Student: The target is thioredoxin 2 from Escherichia coli O6:H1: MNTVCTHCQAINRIPDDRIEDAAKCGRCGHDLFDGEVINATGETLDKLLKDDLPVVIDFWAPWCGPCRNFAPIFEDVAQERSGKVRFVKVNTEAERELSSRFGIRSIPTIMIFKNGQVVDMLNGAVPKAPFDSWLNESL
The starting nanobody is: QWQLVESGGGLVQAGGSLRLSCTASGFIISRAVVGWYRQTAGNEREWVAFIFVYKKTLYADSVKGRFTISRDNAKNTVYLQMNSLKPEDTAVYYCAAKGERAEDISWGQGTPVTVSS

Tutor: Every structure and outcome here is a computed prediction about the interface, with no laboratory measurement behind it.

Student: Numbering sequentially along each chain, what does G to D at position 99 of the binder do?

Tutor: This CDR3 glycine only grazes target P66. Predicted binding is improved, so this candidate becomes the parent, the base for further mutations. The aspartate still just brushes P66, while binder F50 gains packing on target V126. The benefit may be indirect, perhaps from a less flexible loop.

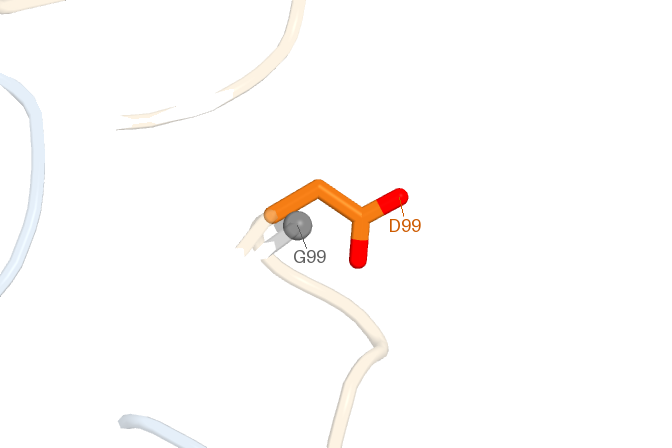
G to D at position 99, with old in gray, new in orange and no target residue near enough to appear in blue. In every panel, a dashed line is a polar contact in that particular model; the text goes by what most predictions agree on, which may be fewer bonds.

Student: What about F to I at position 52 with E to F at position 100?

Tutor: In CDR2, F52 lies against target L122, G124 and V126. In CDR3, E100 skims target C64, G65, P66, S106 and I107. The candidate scores far below the parent and has no reliable placement. Losing the ring at 52 may matter, but either mutation could be responsible.

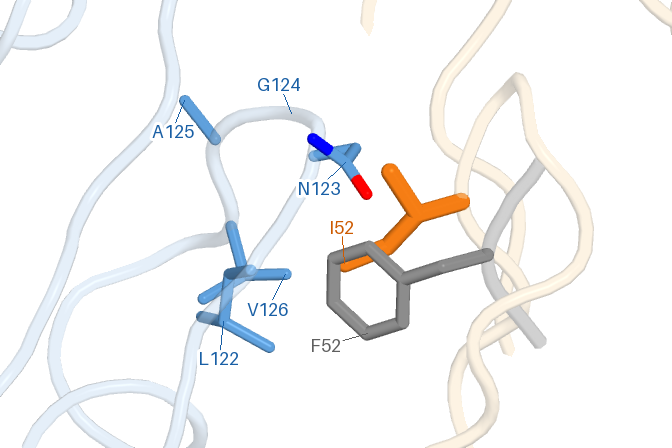
F to I at position 52, beside target L122 through V126.

Student: And L to M at position 58 with E to T at position 103?

Tutor: L58 in CDR2 rests on target W134, and E103 in CDR3 lightly meets target R68 and N69. Predicted binding is greatly reduced, leaving the pose uncertain. Branched leucine may fit the tryptophan better than flexible methionine, though neither mutation is isolated.

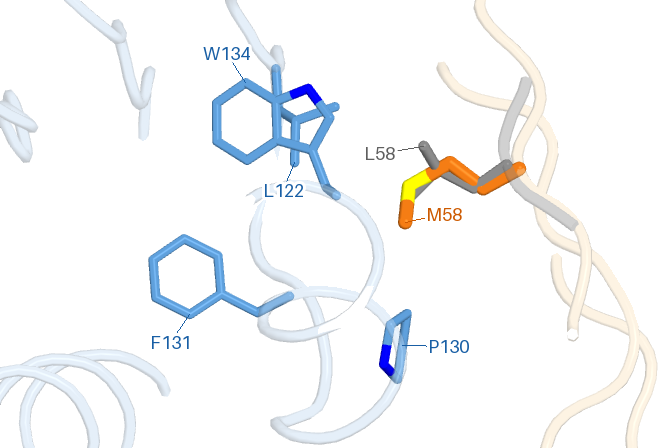
L to M at position 58, with target L122, P130, F131 and W134.

Student: How does V to E at position 53 fare with D to M at position 99?

Tutor: Binder V53 grazes target N123, as binder D99 does target P66. Predicted binding is essentially unchanged, and the parent stays. Neither new residue holds a steady contact, although binder L58, K64 and E100 gain packing on target L122, E137 and S106, respectively. Both mutated positions seem to allow some variety.

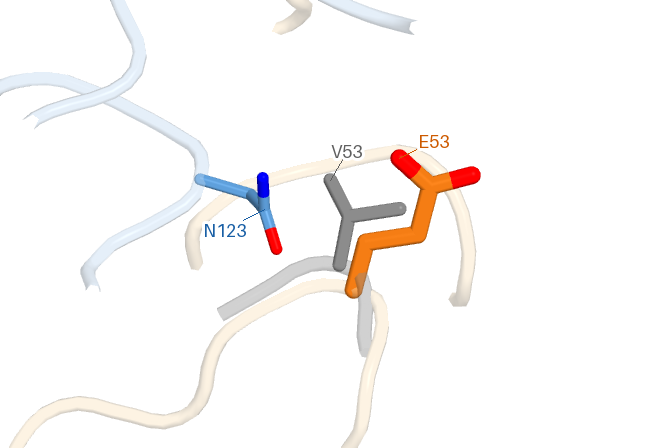
V to E at position 53, near target N123.

Student: What happens with E to M at position 100 and R to F at position 101?

Tutor: Binder E100 skims the target around P66 and S106, and binder R101 brushes P66. This scores below the parent. The methionine presses on target S106 and the phenylalanine just reaches target W63, but binder F50 and K98 lose their packing on target V126 and P66. Those losses may outweigh the gains.

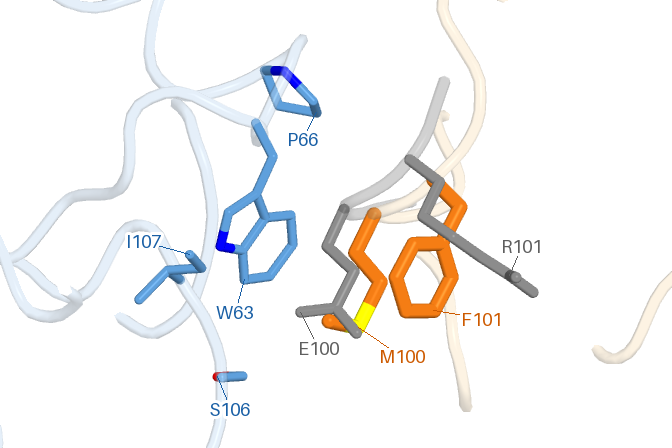
E to M at position 100 and R to F at position 101, with target W63, P66, S106 and I107.

Student: What of V to N at position 33 with E to W at position 103?

Tutor: V33 in CDR1 sits lightly against target N123 through V126, and binder E103 against target R68 and N69. Predicted binding is reduced. The tryptophan covers target C64, G65 and P66, while binder K98 loses its packing there. The polar asparagine no longer reaches target V126 and may suit that nonpolar patch poorly.

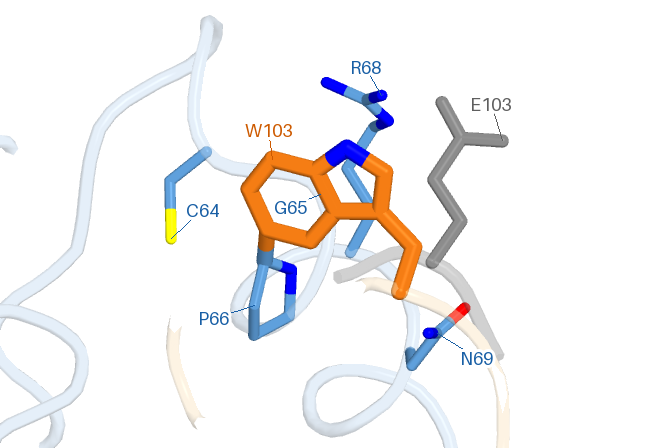
E to W at position 103, with target C64, G65, P66, R68 and N69.

Student: And Y to K at position 59 with A to W at position 102?

Tutor: Binder Y59 grazes target S133 and E137, and binder A102 grazes target P66. The pair scores below the parent. Both replacements keep those faint contacts, so the contacts don't explain the drop.

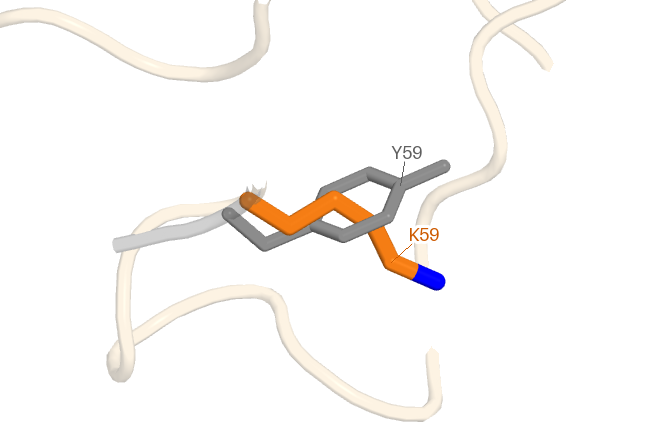
Y to K at position 59, with no target residue close enough to draw.

Student: How about K to Y at position 56 with A to T at position 102?

Tutor: K56 in CDR2 forms a salt bridge with target D120 and leans on target L122, while binder A102 brushes target P66. Predicted binding is sharply reduced, with no dependable pose. Tyrosine cannot supply the positive charge, a plausible cause, though the threonine may contribute.

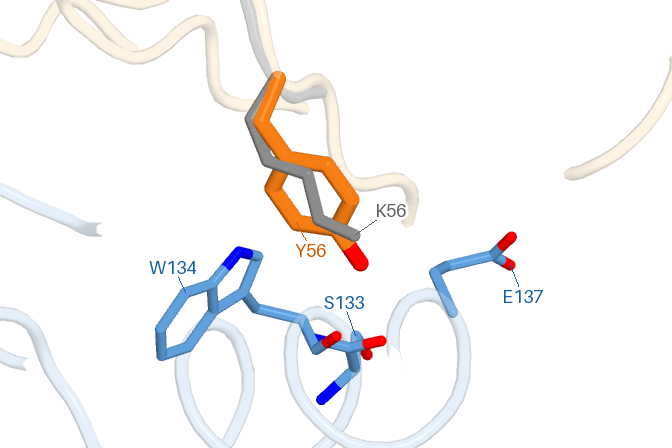
K to Y at position 56, with the old binder overlaid on the new pose near target S133, W134 and E137.

Student: What does F to W at position 52 do alone?

Tutor: The phenylalanine sits against target L122, G124 and V126. This candidate falls far below the parent and cannot be placed confidently. Being aromatic is evidently not enough, and the larger ring probably doesn't fit so near the target's backbone.

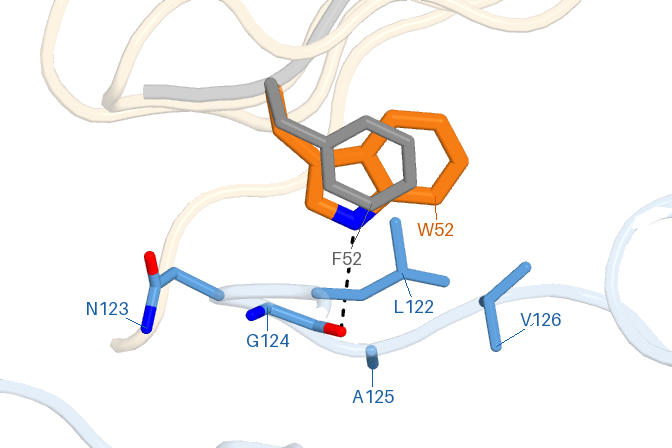
F to W at position 52, beside target L122 through V126.

Student: And F to I at position 52, now with E to H at position 103?

Tutor: Binder F52 covers that same patch, and binder E103 skims target R68 and N69. Predicted binding is reduced. The isoleucine packs against target N123 instead, the histidine grazes target N69, and binder F50 and K98 lose packing on target V126 and P66. Isoleucine may lack the ring's flat reach.

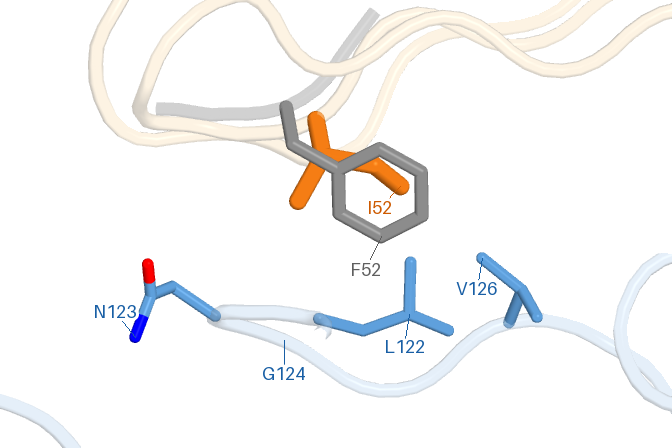
F to I at position 52, with target L122, N123, G124 and V126.

Student: What about K to M at position 56 with A to F at position 102?

Tutor: The lysine pairs with target D120 and rests on L122; the alanine just meets target P66. The candidate scores far below the parent, its placement unresolved. Methionine is similarly long but uncharged, which again suggests the salt bridge matters, although the bulky phenylalanine could also interfere.

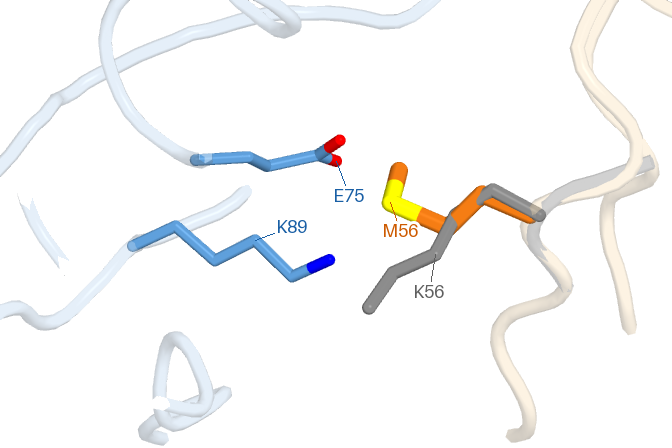
K to M at position 56, with the old binder overlaid on the new pose near target E75 and K89.

Student: How does K to H at position 56 fare with Y to T at position 59?

Tutor: Binder K56 engages target D120 and L122, while binder Y59 brushes target S133 and E137. Predicted binding is reduced. The threonine keeps those light contacts, and the histidine keeps L122 but forms no salt bridge. That loss may contribute, along with diminished packing by binder F50 and K98.

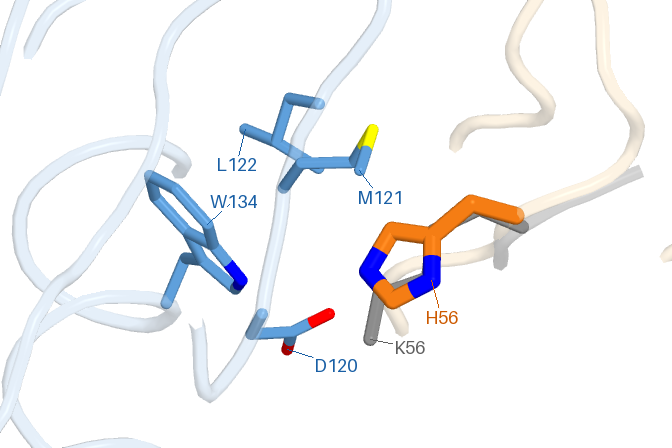
K to H at position 56, with target D120, M121, L122 and W134.

Student: And E to Y at position 103 by itself?

Tutor: The glutamate hardly reaches target R68 and N69. This scores slightly below the parent. The tyrosine settles on target P66 and N69, but binder K98 loses its packing on P66, so the ring may simply trade one contact for another.

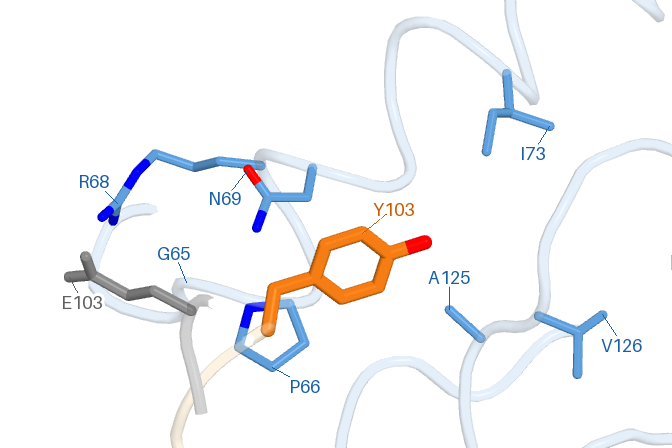
E to Y at position 103, with target residues including P66, R68 and N69.

Student: What comes of V to F at position 33 with Y to T at position 54?

Tutor: Binder V33 skims target N123 through V126, and Y54 in CDR2 lies against N123. Predicted binding is greatly reduced, and no trustworthy pose emerges. Crowding at 33 or losing the ring at 54 could explain it.

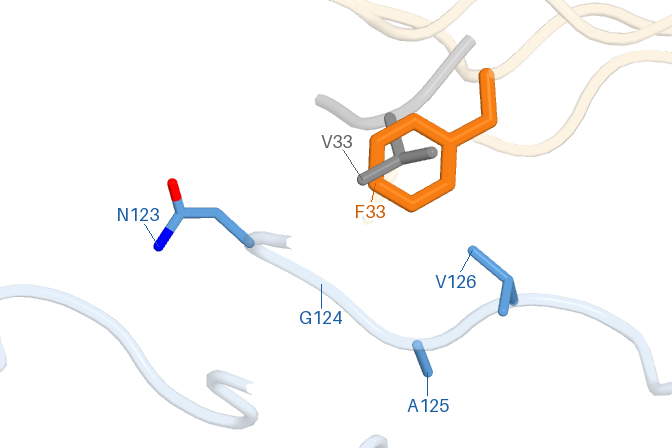
V to F at position 33, beside target N123 through V126.

Student: What about E to Q at position 100 with A to I at position 102?

Tutor: Both old residues graze target P66, and the glutamate also skims target C64, G65, S106 and I107. Predicted binding is slightly reduced. The glutamine packs against S106 and hydrogen-bonds to the I107 backbone, while the isoleucine stays peripheral. Binder F50 loses packing on target V126, possibly offsetting the new bond.

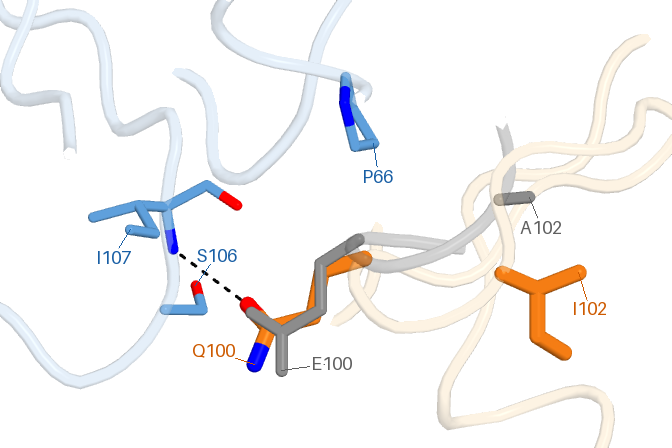
E to Q at position 100 and A to I at position 102, with target P66, S106 and I107.

Student: And E to R at position 100 alone?

Tutor: The glutamate has only those light contacts around target P66 and S106. The candidate scores far below the parent, without a credible pose. Arginine's positive charge or greater length probably suits this spot poorly, so even a marginal contact can mark a sensitive position.

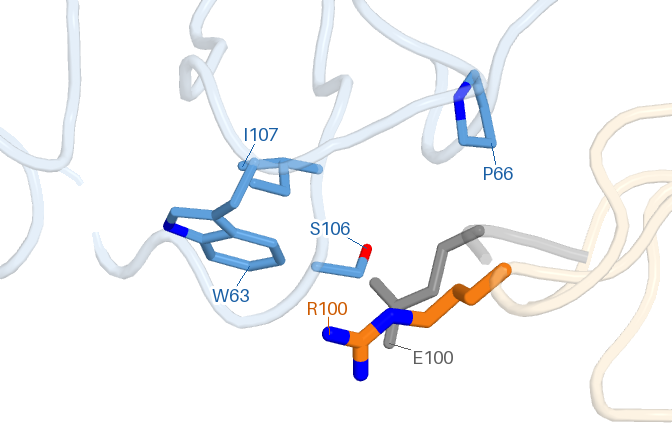
E to R at position 100, with target W63, P66, S106 and I107.

Student: How about F to L at position 52 with K to S at position 56?

Tutor: Both old residues rest on target L122, with the ring also covering G124 and V126 and the lysine pairing with D120. Predicted binding is sharply reduced, and the placement is uncertain. Smaller side chains likely give up both packing and charge pairing.

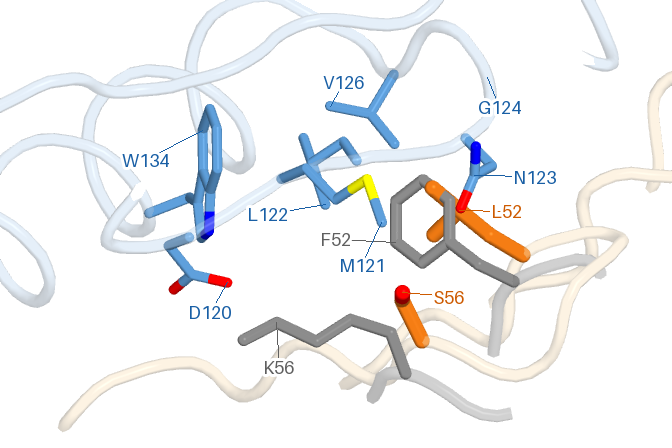
F to L at position 52 and K to S at position 56, with target residues including D120, L122 and V126.

Student: What happens with K to D at position 98 and R to W at position 101?

Tutor: In CDR3, K98 leans on target P66 and R101 brushes it. Predicted binding is greatly improved, and this becomes the parent. The aspartate keeps the P66 contact, the tryptophan lies against target W63, and binder E100 gains packing on target W63 and I107. Aromatic packing or removing positive charges may help, but their shares can't be separated.

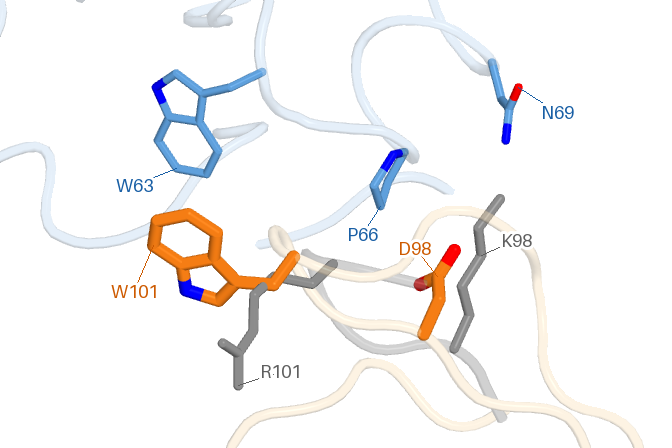
K to D at position 98 and R to W at position 101, with target W63, P66 and N69.

Student: And A to V at position 32 with I to E at position 105?

Tutor: Neither A32 in CDR1 nor I105 in CDR3 touches the target consistently. The candidate scores slightly above the parent and replaces it. The new residues also lack steady contacts. Binder Y37, F52 and D99 gain packing on target P127, N123 and P66, respectively, while binder E100 loses its hold on target W63 and I107. Any benefit is probably indirect, through loop shape.

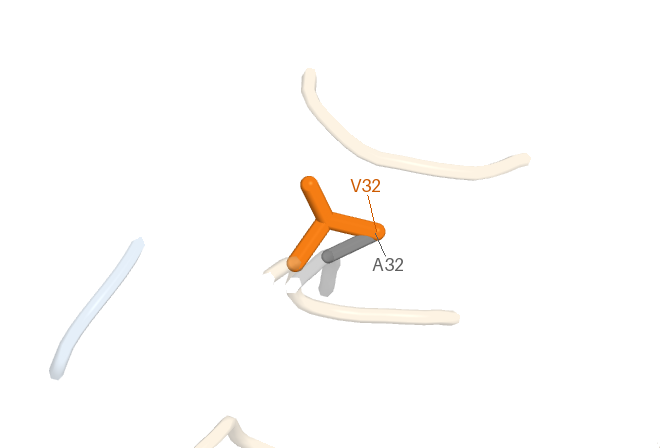
A to V at position 32, with no target residue close enough to draw.

Student: Which design ranks highest overall?

Tutor: That candidate does: QWQLVESGGGLVQAGGSLRLSCTASGFIISRVVVGWYRQTAGNEREWVAFIFVYKKTLYADSVKGRFTISRDNAKNTVYLQMNSLKPEDTAVYYCAADDEWAEDESWGQGTPVTVSS
It carries A to V at position 32, K to D at position 98, G to D at position 99, R to W at position 101 and I to E at position 105. Predicted binding is greatly improved over the start, and the interface is modelled confidently.

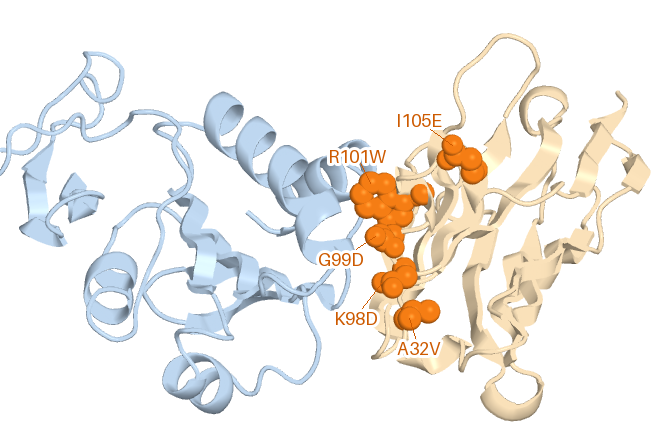
The final complex, with the target pale blue, the binder pale orange and side chains differing from the start as orange spheres.

Student: What does this target want from a binder?

Tutor: The predictions favor nonpolar cover from CDR2: F52 on target L122, N123 and V126, F50 on target V126, P127 and P130, and L58 on target L122 and W134. The binder's framework extends this, with Y37 on target P127 and W47 on target A129, P130 and S133. Binder K56 and K64 supply positive partners for target D120 and E137, and binder Y54 hydrogen-bonds to target R105.

In CDR3, they favor an acidic loop carrying tryptophan at 101. In the final model, that ring lies against target N69, I73 and A125 through P127 rather than W63, and hydrogen-bonds to the A125 backbone. Binder D99 hydrogen-bonds to target N69.

They disfavor tryptophan at binder position 52 and arginine at 100. Paired mutations also argue, less directly, against shrinking F52, removing the charge of K56, or replacing V33 or L58. New contacts deserve caution when they cost existing packing.